# Fitting a minibinder to the helix and strand of uS11c

An arginine on a helix of the target met two kinds of binder side chain at once, pairing with an aspartate while lying against a phenylalanine. That target was small ribosomal subunit protein uS11c from Mesangiospermae, and its partner was a 67-residue minibinder. The structures and binding effects described here are model predictions, so experiments might show something different.

Target sequence: MAKSISKRVLRRTGRIDSRKSARRIPKGVIHVQASFNNTIVTITDVQGRVISWSSAGTCGFRGTRRGTPFAAQTAAGNAIRAVADQGMQRAEVMIKGPGLGRDAALRAIRRSGILLSFVRDVTPMPHNGCRPPKKRRV

Starting binder: GRIRVTLSDDQFIQLMRLVHRYKGRGVTVDTNVPEEHIMTLDIRPEAPSYLAALREFIRRAREIENQ

Here is the predicted structure of the unmutated complex.
Amino acid sequence: MAKSISKRVLRRTGRIDSRKSARRIPKGVIHVQASFNNTIVTITDVQGRVISWSSAGTCGFRGTRRGTPFAAQTAAGNAIRAVADQGMQRAEVMIKGPGLGRDAALRAIRRSGILLSFVRDVTPMPHNGCRPPKKRRV
Amino acid sequence: GRIRVTLSDDQFIQLMRLVHRYKGRGVTVDTNVPEEHIMTLDIRPEAPSYLAALREFIRRAREIENQ
Repeated sequence: MAKSISKRVLRRTGRIDSRKSARRIPKGVIHVQASFNNTIVTITDVQGRVISWSSAGTCGFRGTRRGTPFAAQTAAGNAIRAVADQGMQRAEVMIKGPGLGRDAALRAIRRSGILLSFVRDVTPMPHNGCRPPKKRRV
Repeated sequence: GRIRVTLSDDQFIQLMRLVHRYKGRGVTVDTNVPEEHIMTLDIRPEAPSYLAALREFIRRAREIENQ
């Protein structure tokens, strides 16, 4: 009774049967890490356990292409697809870093159909708050 | 201060760039997205000396909304 018959019957009742209890994780957290050379999208449950992740590298982008908007869009889409299959309907977004993929990942997440509750910039500030960054770009 | 803005997708991205620009400049911005095209921003100065930065952030956020 602790073996195969339990599993099949419980699939109908949905307790251990993930197919019958399709929505176990209706809410999660999407973490975007957008560096100059890469974009990593990690999706967790509300307890912080990773459900899915993807990066520009795991999507096949190499070198400087890993920091591009298109690579970020692809990484976000791949990570989102996995959690959509698990029934995620709502998410918070934590975005970190100044990379070019930041905007593209955010746009992909907004278009995914997952309802965003808030978007927070969690980029660490290594300067204290009294001194603005002294970075010049042309 | 607390403001509500209505934003297209492109304006949402511009606003998130503005929030990122002001990180570490004495203005704390908490963002919520109650509906797809609406953001609620809770904006606080980290000290009274940053009130000018707060007013500038609000002005720029309204400029983005009005584009």

The arginine was target R110, and its partners were D9 and F12 on the binder's first helix. The binder's second strand ran beside target V119. Each mutant was compared with the parent sequence, meaning the best design at that point.

## The first helix and the adjacent strand

With F12R, the binder was predicted to bind the target far less readily. Binder F12 had rested against target R110 and V119, whereas the mutant could not be placed with confidence. Arginine probably brought unwelcome positive charge beside R110 while removing a nonpolar partner for V119.

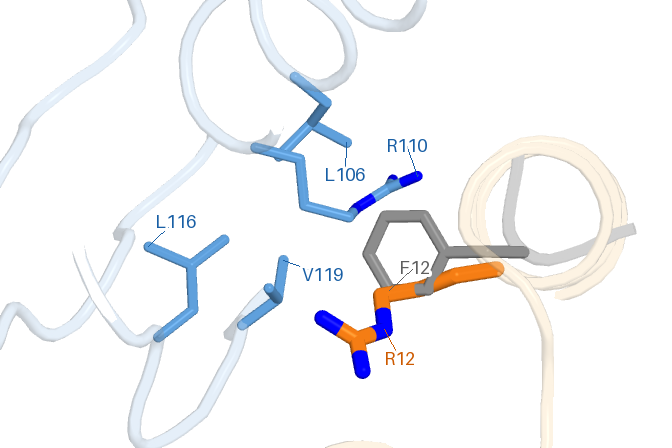
Binder substitution F12R, with the old side chain in gray, the new one in orange, and target L106, R110, L116 and V119 in blue. Only one of the repeated predictions is pictured each time, with dashes for its possible hydrogen bonds; the description keeps to bonds found in a majority of the models.

When it came to F12Y, predicted binding got worse. Tyrosine kept the aromatic ring that had touched target R110 and V119, yet no reliable complex emerged. Its only addition is a hydroxyl, which suggests that the site lacked either the room or a hydrogen-bonding partner for that group.

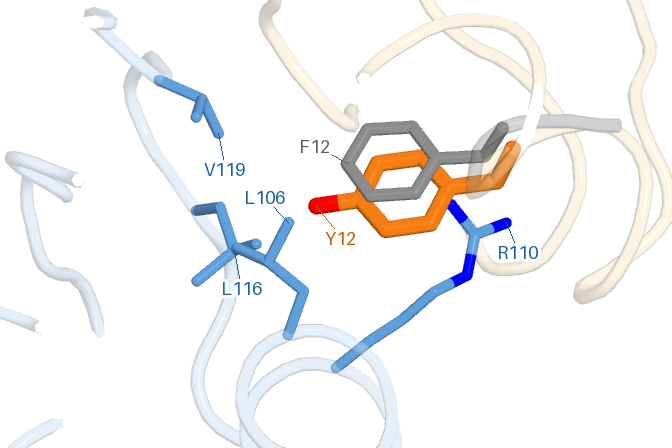
Binder F12Y beside target L106, R110, L116 and V119.

Introduced farther along the helix, H20V severely impaired modelled binding. Binder H20 had nestled against target R102 and T123 and formed a hydrogen bond to D121. The mutant's placement was uncertain, but a valine side chain cannot make that bond and may have been too short to fill the space.

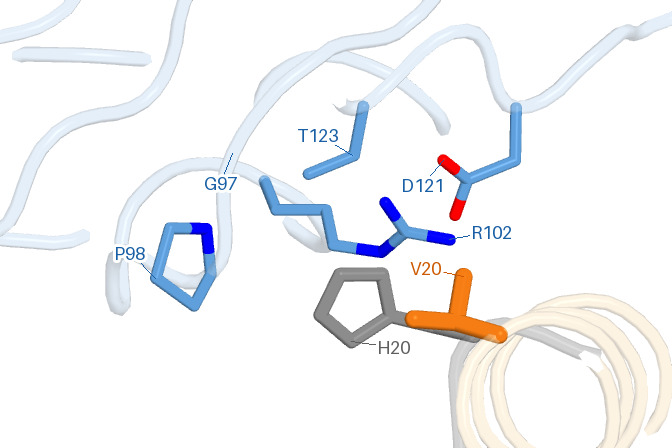
Binder H20V, overlaid on the parent's pose, with target P98, R102, D121 and T123.

Carrying N32Y on its second strand, the binder was expected to bind much less readily. Binder N32 had only grazed target S117 and F118, and the mutant found no convincing position on the target. Such light contact does not explain the loss, although a bulky ring may have crowded the neighboring strands.

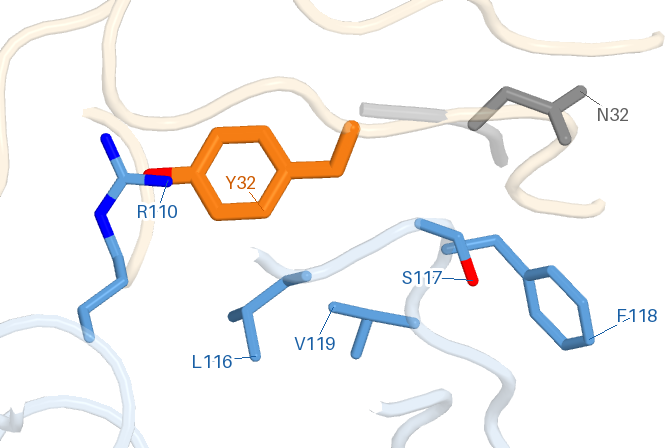
Binder N32Y, overlaid on the parent's pose, with target L116, S117, F118 and V119.

## The end of the helix and its loop

As for R25P, computed binding stayed about where it was. Neither arginine nor proline made lasting contact with the target, though binder L7 gained a backbone hydrogen bond to target R110. Proline usually disrupts a helix, but was perhaps tolerated because this one was already ending. The substitution was not kept.

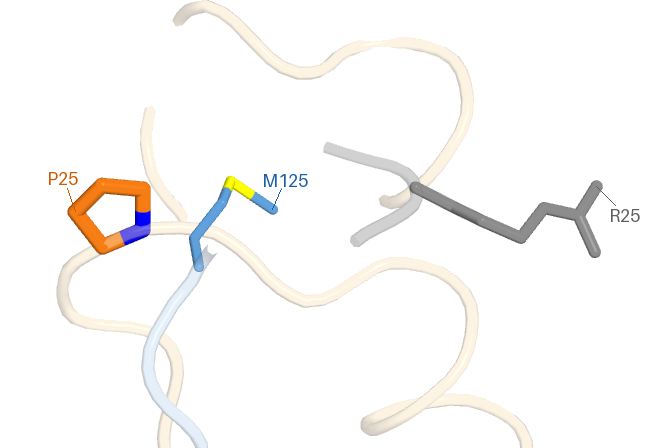
Binder R25P near target M125, with the old binder overlaid on the new pose.

Placed in the adjoining loop, G26Q had essentially no effect on predicted binding. Neither residue engaged the target consistently, and a new contact between binder K23 and target V122 brought no clear benefit. An added contact need not mean a better design, and the parent sequence stayed unchanged.

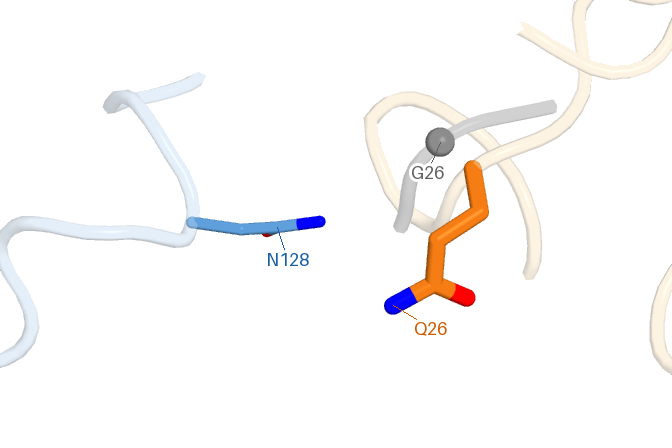
Binder G26Q with target N128.

## The contact face of the first helix

With F12E, the binder was predicted to engage the target far less readily. The ring that had met target R110 and V119 was gone, and no dependable arrangement took its place. Glutamate might seem a natural partner for R110, but both charges fared badly here, suggesting that nonpolar packing mattered more.

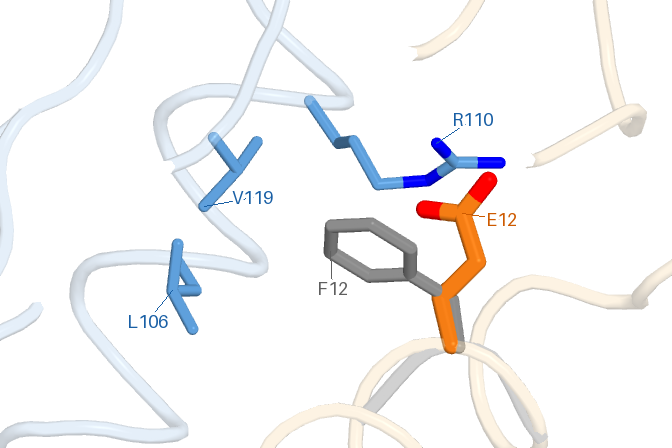
Binder F12E, overlaid on the parent's pose, with target L106, R110 and V119.

In the case of H20D, modelled binding got much worse. The mutant gave no trustworthy complex to compare with the histidine's contacts at target R102, D121 and T123. Aspartate could in principle attract R102, but it probably put a negative charge beside D121, where there had been a hydrogen bond.

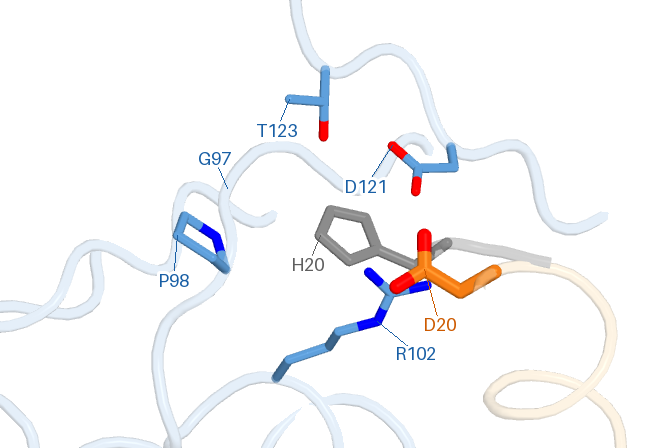
Binder H20D among target G97, P98, R102, D121 and T123.

When introduced at the same position, H20E also greatly impaired predicted binding. Its placement was equally unresolved, so a longer acid offered no rescue. Valine, aspartate and glutamate all lack histidine's ring and its ability to donate a hydrogen bond to target D121, a plausible common cause.

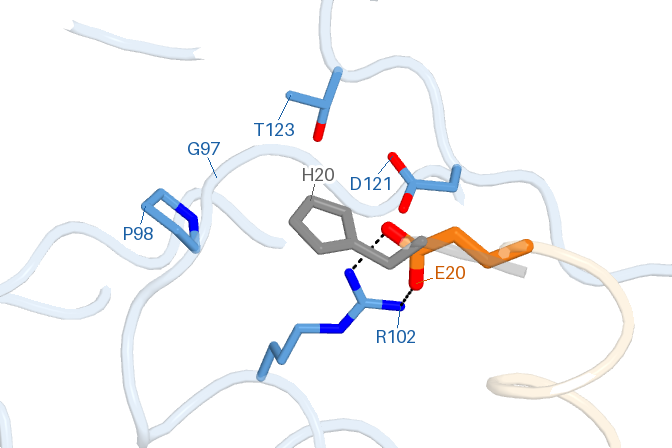
Binder H20E among target G97, P98, R102, D121 and T123.

Bearing F12G, the binder was expected to bind far less readily. Glycine left no side chain to cover target R110 and V119, and the binding geometry became uncertain. With no charge or bulk added, lost packing was a likely cause, though glycine can also loosen a helix.

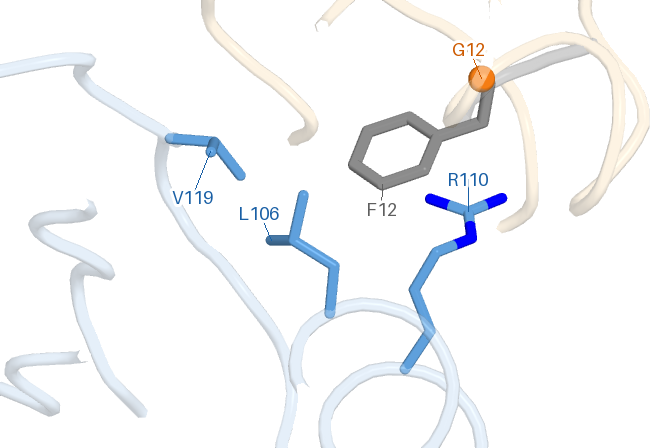
Binder F12G, overlaid on the parent's pose, with target L106, R110 and V119.

When it came to I13K, computed binding fell sharply. Binder I13 had lain across D103, L106 and R107 on the target helix, while the mutant had no well-defined fit. Lysine presumably made a poorer partner for nonpolar L106, and repulsion from R107 may have offset any attraction to D103.

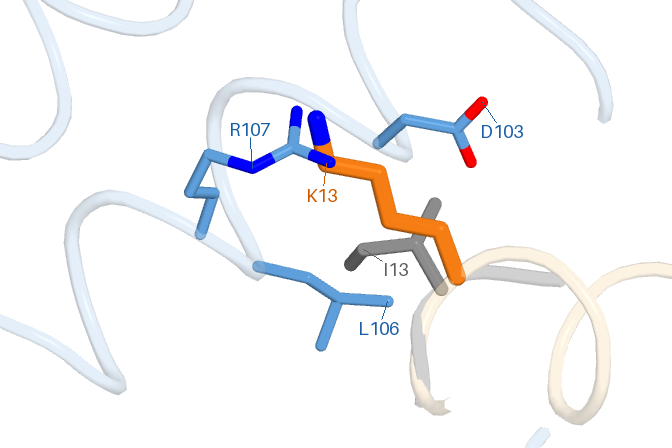
Binder I13K, overlaid on the parent's pose, with target D103, L106 and R107.

Introduced one helical turn later, R17I strongly impaired predicted binding. Binder R17 had both leaned on target D103 and formed a salt bridge with it, and the mutant could not be positioned reliably. Isoleucine is shorter and uncharged, so it probably left that acid without its partner.

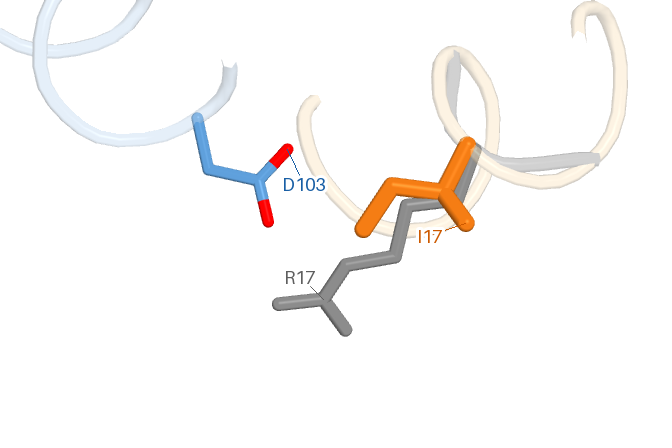
Binder R17I, overlaid on the parent's pose, with target D103.

## The loop facing the target's tail

With E46R, the binder was predicted to bind the target far more readily. Binder E46 had made no persistent contact, whereas the arginine reached target H127. Its long side chain and flat guanidinium group may have suited the histidine ring, although the charge reversal could also have contributed.

The gain came despite the loss of two hydrogen bonds, one from binder T31 to the backbone of target V119 and a backbone bond between binder E36 and target R110. E46R became part of the parent sequence.

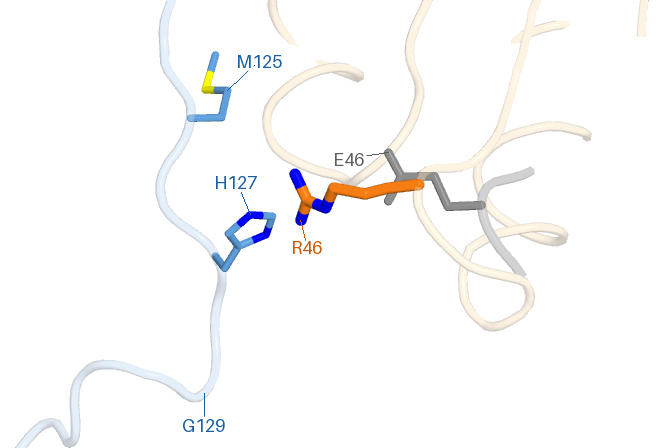
Binder E46R with target M125, H127 and G129.

## The paired strands

As for T28D, made on the E46R parent, predicted binding got better. Neither threonine nor aspartate at this position in the binder's second strand held a steady contact with the target, so contacts do not explain the gain. Longer-range attraction to a target rich in arginine and lysine is one possibility. T28D was carried forward.

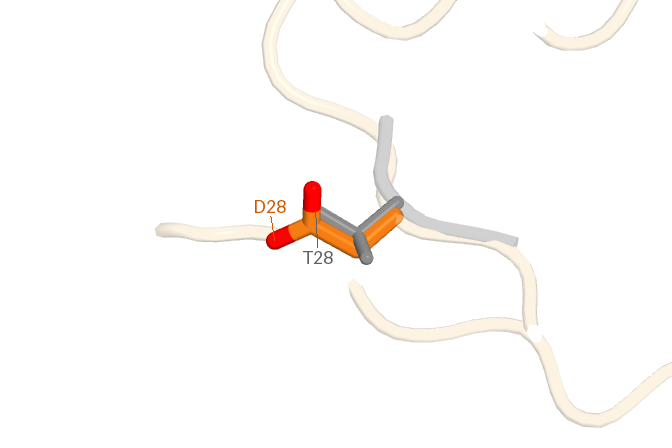
Binder T28D, with no target residue close enough to be drawn.

When introduced into the T28D/E46R parent, T31P greatly impaired modelled binding. Like threonine, proline sat against target V119 and shared a hydrogen bond between their backbones. The losses lay elsewhere: binder K23 left target V122 and T123, and binder D30 left target F118. Proline restricts the backbone and lacks an amide hydrogen, so it may have distorted the strand and shifted other parts of the interface. It was not kept.

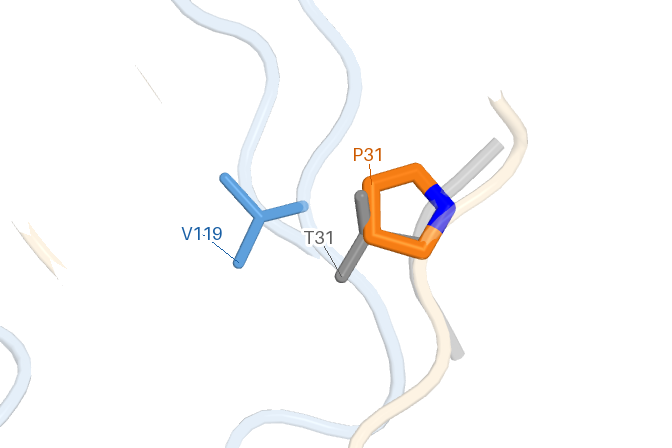
Binder T31P beside target V119.

With T31I instead, the binder was expected to bind more readily than the same parent. Isoleucine preserved both the backbone hydrogen bond and the packing with target V119, so no new partner accounted for the gain. Like threonine, it branches at the beta carbon, a shape that suits strands, and its larger nonpolar surface probably matched the valine better. T31I was retained.

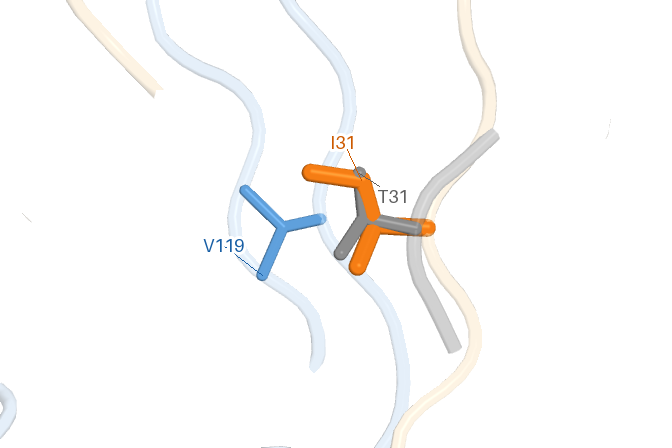
Binder T31I beside target V119.

## The interface as a whole

The best design was T28D/T31I/E46R. It was predicted to bind far better than the starting binder, and its interface was modelled with confidence.

Final binder: GRIRVTLSDDQFIQLMRLVHRYKGRGVDVDINVPEEHIMTLDIRPRAPSYLAALREFIRRAREIENQ

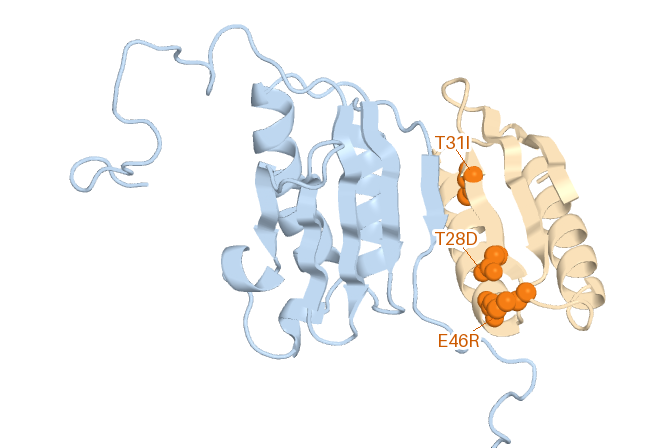
The whole final complex, with the target in pale blue, the binder in pale orange and the side chains that differ from the start as orange spheres.

Against this target, the predictions favored a helix with a nonpolar center and complementary charges around it. Binder F12, I13 and M16 covered the patch around target L106 and V119, while binder D9, D10 and R17 formed salt bridges with target R110, R107 and D103, respectively. Phenylalanine was preferred at position 12 even over tyrosine. Histidine was preferred at position 20, where it hydrogen-bonded to target R102 and D121 in the final model, and the long side chain of binder K23 lay along the target loop beyond D121.

Beside the helix, the predictions favored backbone pairing of binder positions 31 and 33 with target V119 and S117, with a branched nonpolar side chain at 31. They also favored aspartate at binder position 28 and an arginine at 46 that could reach target H127. They argued against charge or lost bulk at binder position 12, lysine at 13, removal of the positive charge at 17, valine or an acid at 20, proline at 31 and a bulky tyrosine at 32.